The binder covers a patch near the amino terminus of a hemerythrin-like domain-containing protein from Telmatospirillum. Here a loop rich in nonpolar side chains runs into a helix that mixes small residues with charged ones.

Target sequence: MTLVWNVEYFLGIPEMDAEHCRIIEMINRLDDARGRADALPTAWRIVNELADYIALHFTHEESLMERSGYADLPSHREAHRAFEERVEDLRSRANLENGEVRALLQQWLEEHILKIDRAYVPHVQDWQDRRIGDGGGQ

Starting design, a 67-residue minibinder: QKALERRAKQLKEAIEALKKAKERVKEHAKENNNGEYTEEEKKSLRYLDYMIDYFEDVLEELEREMQ

Computed backbone of the complex, before any changes:
């Protein structure tokens, strides 16, 4: 079932929103492949692609929270480590099902983007606004 | 120099993903709303356009630095 973008997915922080768009598109690629001969090879490619990408994304997100002084960064880091462990578990399996990758990504969408990431948004946006005001629109 | 090339690659991939997200919103509207966008879809398209423009500008500047 293809995910259609809506305002609930967007945090209002362009760099994070763009990175989240890439991950959500992985879900849609699984749905596009449904019923095709290449559904399972597609799931393996997505797991590998995700593993390569999440280190960059989580590092960037944690750096943003750290630079802004977000108090609950340690709890957020724990969520990142837990997700990374789940991705690695999928990569270590001899057998992978398309449904397992889809479920992992859907759960990540629902728990991480819609709940956990949204918690840091007011703090980070306020921090960014102070920097813009100091820079005189630069 | 290799760090700048990696960043340019990531920016291009982000722009591609944003453009694909726009395509999916447009496809949904054609299939479900007779091609008319809901207010939420209009808002999503405006923000996606903003992000695409933002990152295209960042990429252009980065590519000049790589000159």
């Amino acid at each position: 079932m293809t995910l259609v973008w809506n305002v609930e997915y967007f945090l209002g922080i362009p760099e994070m929103d763009a990175e989240h768009c890439r991950i959500i598109e992985m879900i849609n690629r699984l749905d596009d492949a449904r019923g095709r001969a290449d559904a399972l090879p597609t799931a393996w490619r997505i797991v590998n692609e995700l593993a390569d990408y999440i280190a960059l994304h989580f590092t960037h997100e944690e750096s943003l929270m750290e630079r802004s002084g977000y108090a609950d960064l340690p709890s957020h880091r724990e969520a990142h480590r837990a997700f990374e462990e789940r991705v690695e578990d999928l990569r270590s399996r001899a057998n992978l099902e398309n449904g397992e990758v889809r479920a992992l990504l859907q759960q990540w969408l629902e728990e991480h983007i819609l709940k956990i990431d949204r918690a840091y948004v007011p703090h980070v946006q306020d921090w960014q606004d102070r920097r813009i005001g100091d820079g005189g629109g630069q | 120099q290799k760090a700048l090339e990696r960043r340019a690659k990531q920016l291009k991939e982000a722009i591609e993903a944003l453009k694909k997200a726009k395509e999916r919103v447009k496809e949904h509207a054609k299939e479900n709303n007779n091609g008319e966008y809901t207010e939420e879809e209009k808002k999503s398209l405006r923000y996606l356009d903003y992000m695409i423009d933002y990152f295209e500008d960042v990429l252009e500047e980065l590519e000049r630095e790589m000159q």

All structures and binding outcomes here are computed predictions, with no measurements behind them.

On the binder's first helix, Gln10 and Glu13 meet target Arg22, Leu18 rests on target Ala18 and Cys21, and Arg24 forms salt bridges with target Glu25 and Asp32. On its second helix, Tyr47, Met51, Tyr54 and Phe55 cover the target between Phe10 and Ala18. Each trial mutates the best design so far, called the working design, and is judged against it.

Trial 1 makes K20Y, replacing a first-helix lysine that lies against target Glu25. Modeling suggests that the binder loses affinity. The tyrosine only grazes target Asp32, and binder Gln10 loses its hydrogen bond to target Arg22, although binder Ser44 gains one to the backbone of target Val7. A rigid ring may fit poorly along this acidic stretch.

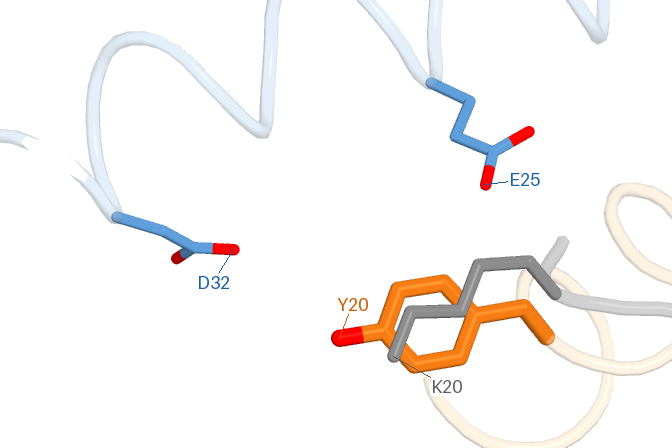
K20Y near target Glu25 and Asp32, with the old side chain gray, the new one orange and target residues blue. Each close-up shows one of several predicted models, with close polar atoms joined by dashes; only those that persist from model to model count as bonds in the text.

Trial 2 combines A14G, R24K and L48F. Ala14 skims target Ala18, Arg24 pairs with target Glu25 and Asp32, and Leu48 has no steady partner. Predicted engagement of the target wanes sharply, and no reliable binding pose emerges. Glycine could weaken the helix, lysine could miss arginine's partners, or phenylalanine could crowd the interface.

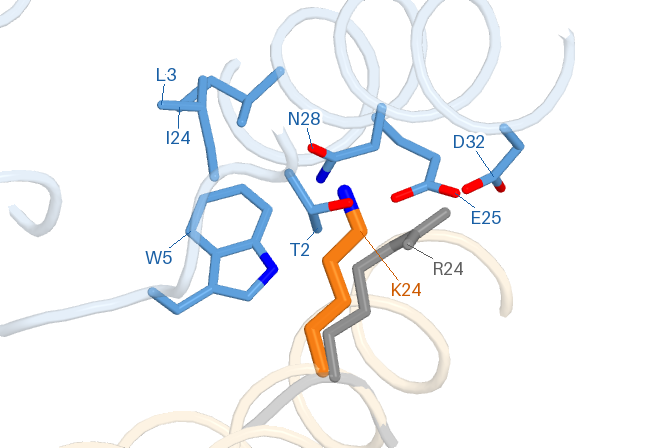
R24K, overlaid on the earlier pose, near target Thr2, Glu25, Asn28 and Asp32.

Trial 3 pairs R6F with Y47Q. Arg6 makes no lasting contact, while Tyr47 leans on target Phe10 and hydrogen-bonds to target Asp17. The modeled interaction gains strength, and this variant becomes the working design. Gln47 hydrogen-bonds to the target's Trp5 and Val7 backbone while touching Val7 and Phe10, and binder Tyr50 also settles on Phe10. Since Phe6 finds no steady partner, glutamine's fit to the loop is the likelier cause, though neither mutation is tested alone.

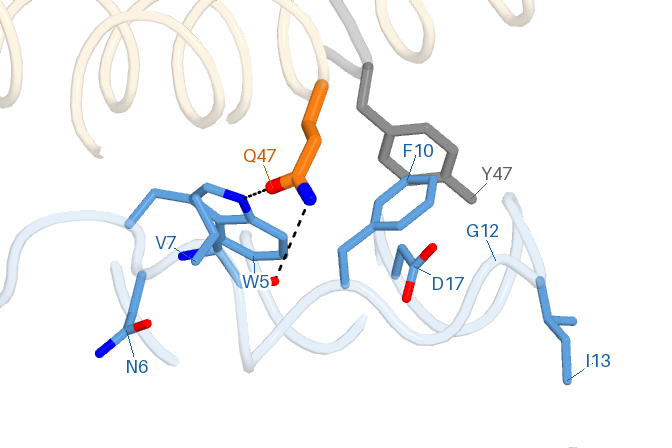
Y47Q among target Trp5, Val7, Phe10 and Asp17.

Trial 4 makes F55M, where the ring covers target Pro14, Glu15 and Ala18. Modeling suggests a gain in affinity, so the mutation is carried forward. Methionine keeps Glu15 and Ala18, while binder Phe6, Glu13 and Ala17 pick up contacts with target Leu56, Arg22 and Glu25, respectively. A flexible side chain on the second helix may let the first seat more closely.

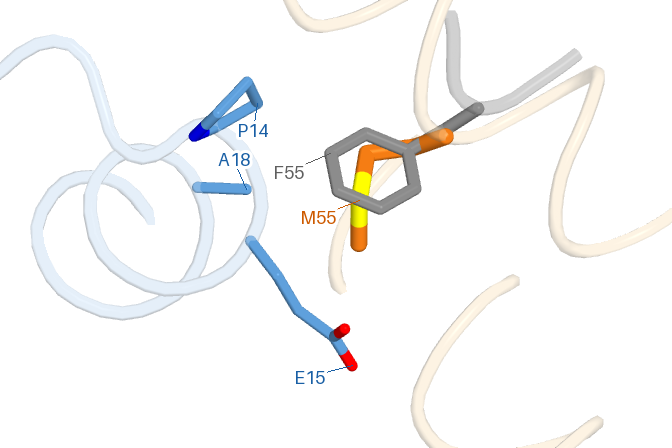
F55M beside target Pro14, Glu15 and Ala18.

Trial 5 introduces R7K, V25M and L48W. Arg7 has no regular partner, but in the working design Val25 touches target Val4 and Leu48 touches target Trp5. Computed engagement falls steeply, and the binder cannot be placed with confidence. Larger side chains at 25 and 48 may overfill the space beside the target loop.

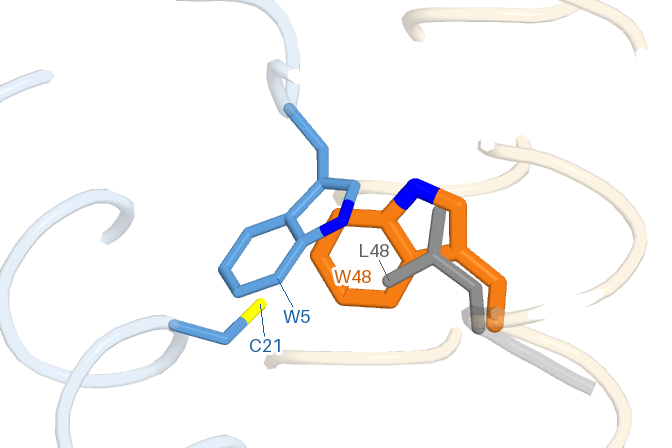
L48W, overlaid on the earlier pose, beside target Trp5 and Cys21.

Trial 6 brings together R7M, S44N and Y50F. Arg7 is unengaged, Ser44 hydrogen-bonds to the backbone of target Trp5, and Tyr50 rests on target Phe10 and Pro14. The predicted interaction loses much of its strength. The binder shifts, with Met7 on target Glu15, Phe50 on target Val7 and Asn44 only brushing target Val4 and Trp5. Asparagine may be too large for serine's place, but the shift cannot be assigned to one mutation.

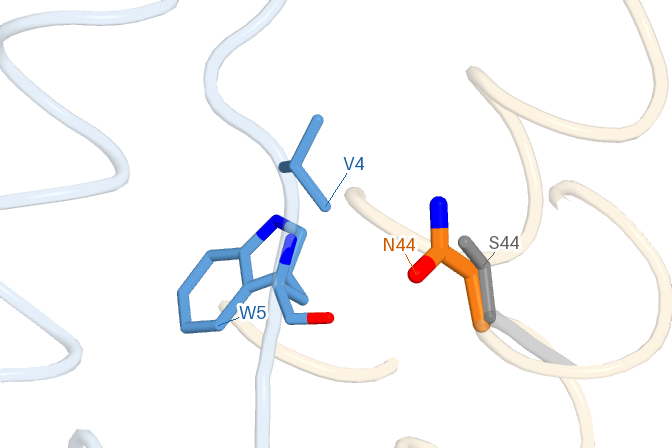
S44N near target Val4 and Trp5, with the old binder overlaid on the new pose.

Trial 7 makes Q47N and Y54P, changing the glutamine bonded to target Trp5 and Val7 and the tyrosine lying on target Pro14. Modeling suggests a large loss of affinity and yields no dependable complex. Proline lacks the amide hydrogen that a helix needs and probably distorts the second helix, while the shorter asparagine may fall short of the loop.

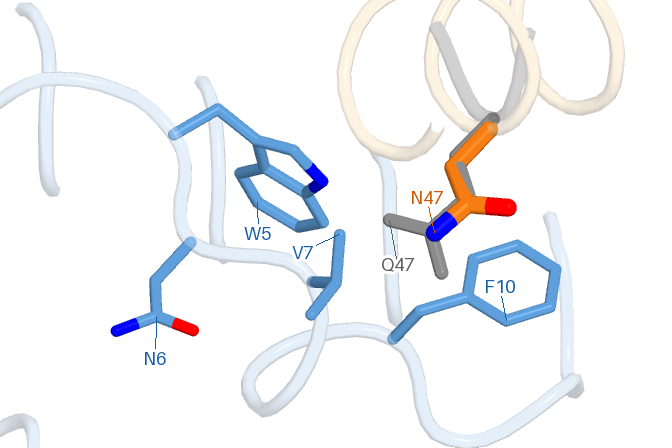
Q47N, overlaid on the earlier pose, near target Trp5, Val7 and Phe10.

Trial 8 tests A17E, at a first-helix alanine nestled against target Arg22 and Glu25. Engagement is predicted to wane greatly. The glutamate still touches Arg22 but brings its negative charge close to Glu25, and binder Phe6, Glu13 and Val25 all lose packing contacts. Repulsion and added bulk probably outweigh any attraction to the arginine, a reason to check every neighbor of a new charge.

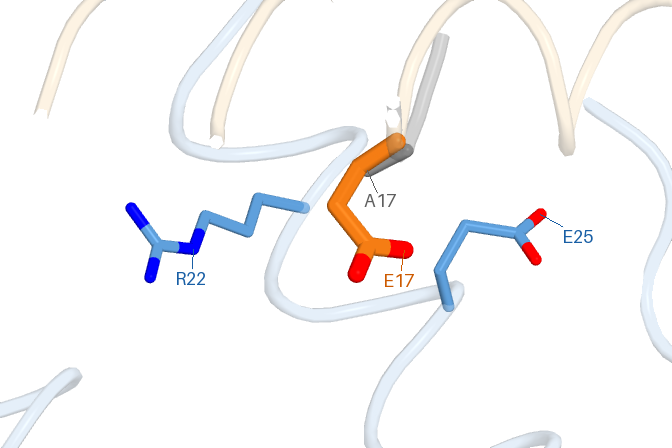
A17E beside target Arg22 and Glu25.

Trial 9 combines L18E and L48S. Leu18 sits on target Ala18 and Cys21, and Leu48 on target Trp5. The computed interaction is far weaker than the working design's, with no convincing pose. Both mutations put polar groups against nonpolar surface, where they would likely shed water and get little in return.

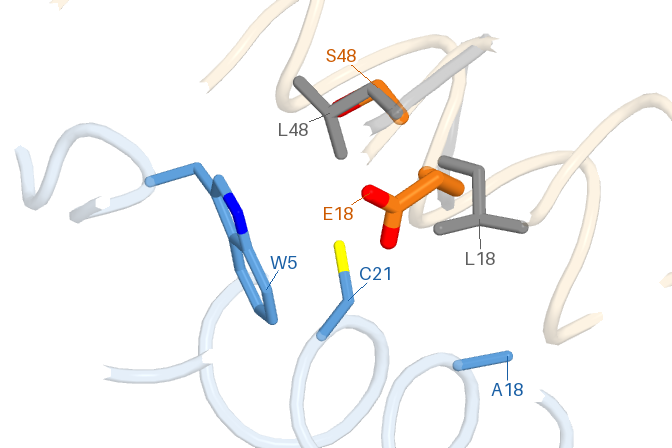
L18E and L48S, overlaid on the earlier pose, near target Trp5, Ala18 and Cys21.

Trial 10 makes R7A and L48H, replacing the unpartnered arginine and the leucine on target Trp5. Modeling suggests that affinity drops severely, and the binder's placement becomes uncertain. A polar histidine ring is plausibly a poor substitute for leucine, although losing Arg7 may contribute.

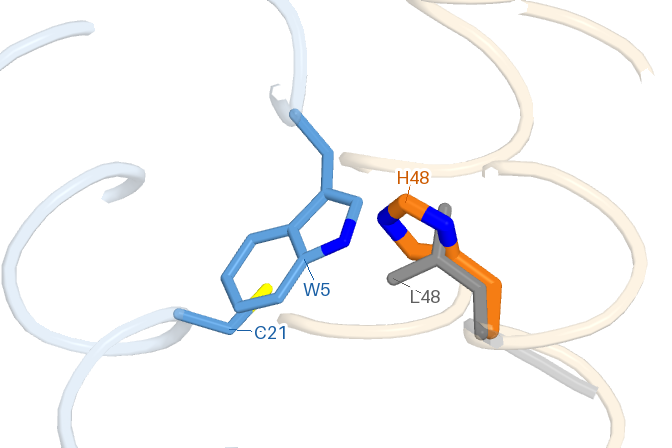
L48H, overlaid on the earlier pose, beside target Trp5 and Cys21.

Trial 11 changes neighbors with Y54L and M55Y. Tyr54 covers target Pro14, and Met55 meets target Glu15 and Ala18. Predicted engagement fades markedly, leaving no trustworthy pose. Tyrosine restores the aromatic bulk that F55M removed, and leucine takes away a flat face suited to proline, so either could be responsible.

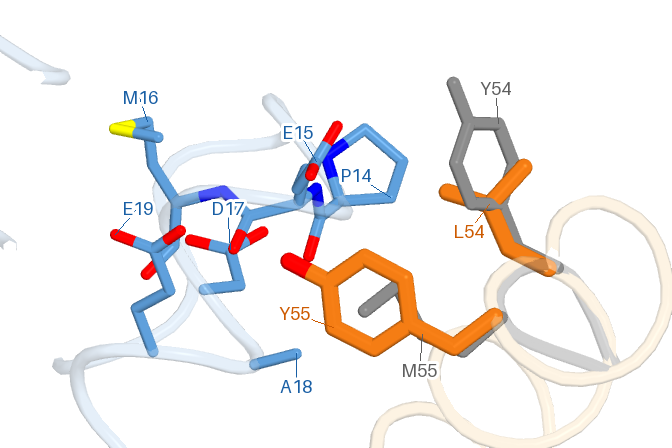
Y54L and M55Y, overlaid on the earlier pose, near target Pro14, Glu15 and Ala18.

Trial 12 tests S44M at the serine bonded to the backbone of target Trp5. The modeled interaction loses a great deal of strength. Methionine lies against target Trp5 and Val7, but the serine's hydrogen bond disappears, as does the one from binder Gln47 to Trp5. The added bulk seems to disturb the polar fit along the loop.

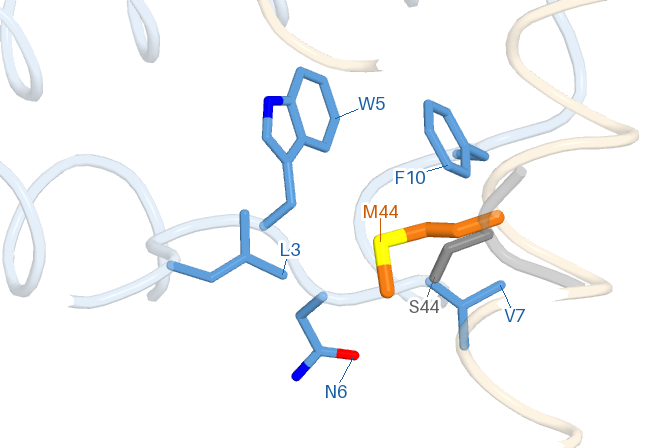
S44M near target Trp5, Asn6 and Val7.

Trial 13 introduces K20A, S44A and M51L. Lys20 touches target Glu25, Ser44 bonds to the target's Trp5 backbone, and Met51 contacts target Trp5, Phe10 and Asp17. Modeling suggests that the binder gains affinity, and all three mutations enter the working design. Leu51 keeps methionine's partners and adds target Pro14, Ala20 still meets Glu25, and Ala44 just brushes the loop. Binder Arg7 also forms a salt bridge with target Glu15. The credit cannot be divided, but the serine's hydrogen bond appears dispensable, which points to size as the trouble with methionine and asparagine at 44.

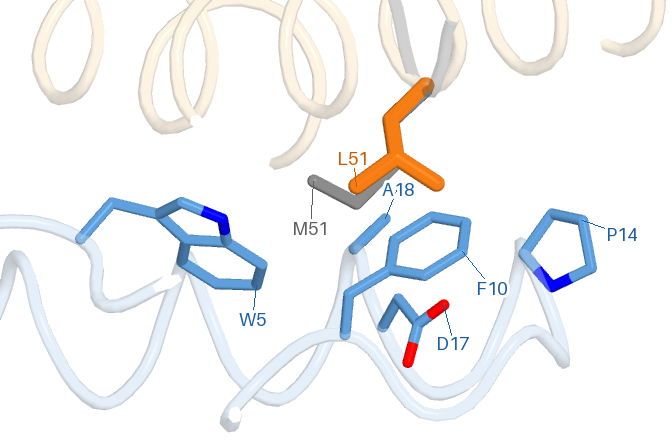
M51L among target Trp5, Phe10, Pro14 and Asp17.

Trial 14 combines E13Q, R24M and Q47F. Glu13 pairs with target Arg22, Arg24 with target Glu25 and Asp32, and Gln47 bonds to target Trp5 and Val7. Computed engagement wanes drastically, and no pose is well supported. The new side chains can form neither the salt bridges nor the loop hydrogen bonds, and the combined loss is probably too much.

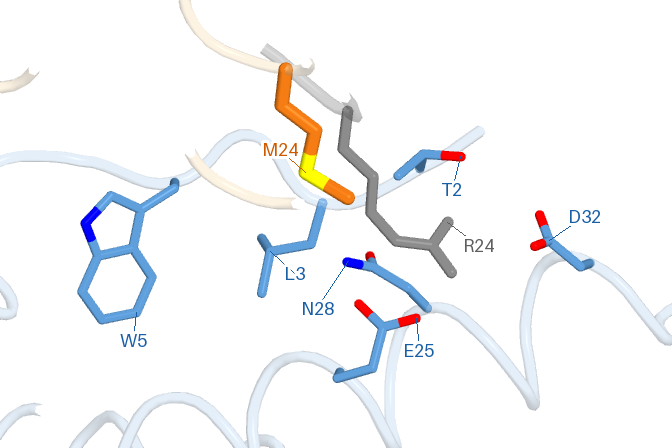
R24M near target Thr2, Glu25, Asn28 and Asp32.

Trial 15 pairs E13M with M55L, altering the salt-bridge partner of target Arg22 and the methionine on target Glu15 and Ala18. The predicted interaction roughly keeps the strength of the working design, which stays as it is. Met13 still lies along Arg22, and Leu55 retains only Ala18. The charge at 13 thus seems to matter little, unless the two mutations offset each other.

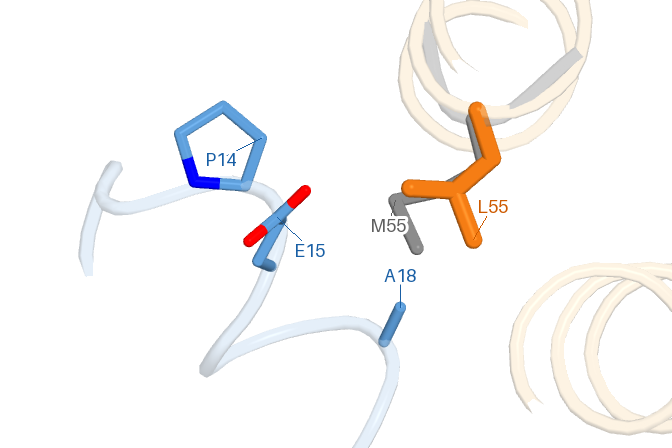
M55L beside target Pro14, Glu15 and Ala18.

Trial 16 makes L48M alone, at the leucine against target Trp5. Modeling suggests that the binder loses affinity. Methionine touches the same tryptophan, so the contacts do not explain the loss. Leucine's branched, less flexible shape may simply fit better.

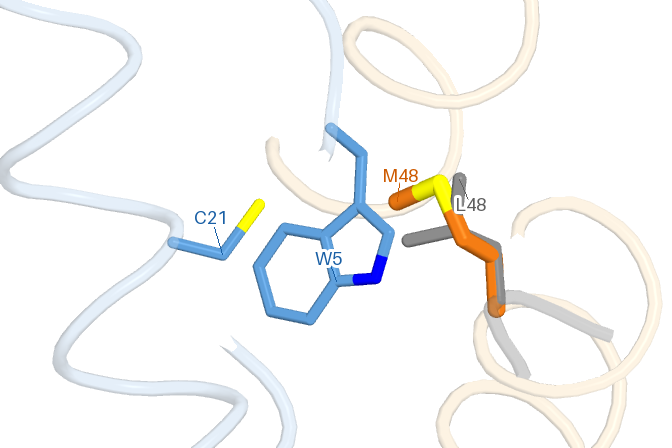
L48M beside target Trp5 and Cys21.

Trial 17 makes K43R and L48N on the second helix, where Lys43 rests on target Val7 and Leu48 on target Trp5. Engagement is expected to wane steeply, and no credible arrangement is found. Arginine preserves the charge, so the polar asparagine is the stronger suspect, though it is not isolated here.

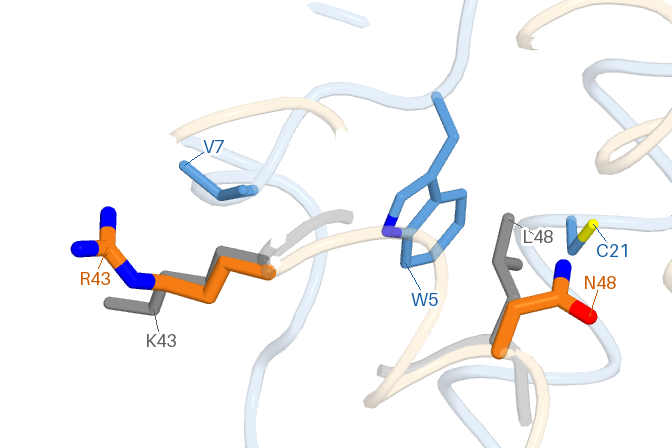
K43R and L48N, overlaid on the earlier pose, near target Trp5, Val7 and Cys21.

Trial 18 tests D53S, at a second-helix aspartate with no sustained target contact. The modeled interaction keeps about the same strength, and the mutation is not adopted. Serine finds no partner either, as suits a position outside the interface.

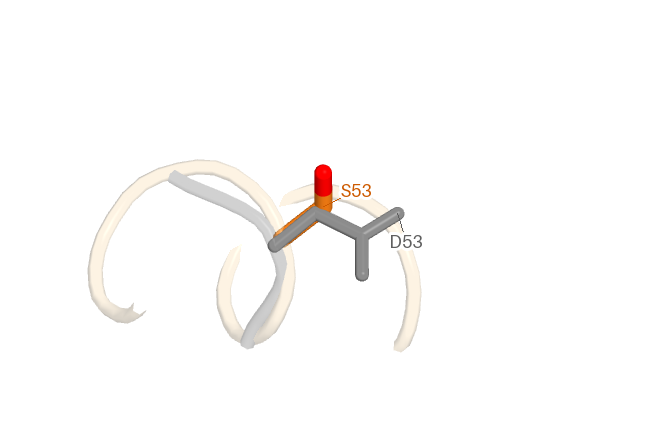
D53S, with no target residue close enough to be drawn.

The best design overall comes from trial 13 and carries R6F, K20A, S44A, Y47Q, M51L and F55M. It is predicted to bind far better than the starting design, with a confidently modeled interface.

Final sequence: QKALEFRAKQLKEAIEALKAAKERVKEHAKENNNGEYTEEEKKALRQLDYLIDYMEDVLEELEREMQ

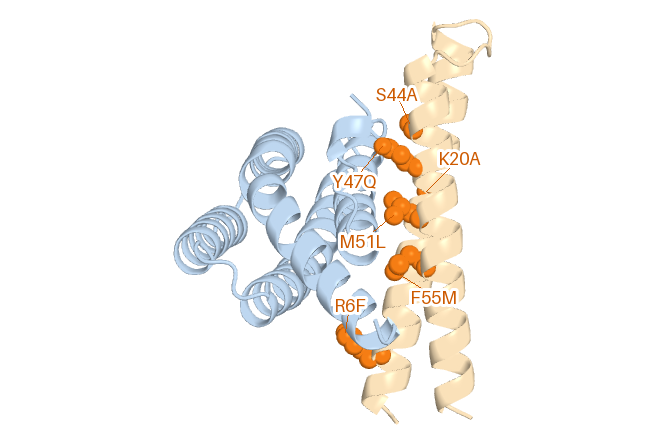
The whole final complex, with the target pale blue, the binder pale orange and side chains that differ from the start as orange spheres.

Along the target's loop, the predictions favor hydrogen bonds set within close nonpolar packing. That means glutamine at binder position 47 for target Trp5 and the Val7 backbone, leucine at 48 against Trp5, and a small residue at 44. Nearby, the favored design has aliphatic Leu51 and aromatic Tyr50 and Tyr54 over the target's Phe10 and Pro14 patch. At binder position 55, methionine, or perhaps leucine, suits target Ala18 better than a ring.

Along the target's helix, the predictions favor keeping binder Leu18 on target Ala18 and Cys21, alanines at 17 and 20 beside target Glu25, and Arg24 bridging to target Glu25 and Asp32, although Leu18 and Arg24 are only ever changed alongside other residues. Binder Arg7 adds a salt bridge to target Glu15, while the charge at 13 looks optional.

The predictions argue most directly against an acid at binder position 17, tyrosine at 20, bulk at 44 and even a mild replacement of Leu48. With less certainty, they also disfavor polar groups on the nonpolar patches, stripping several polar contacts at once, and glycine or proline within the helices.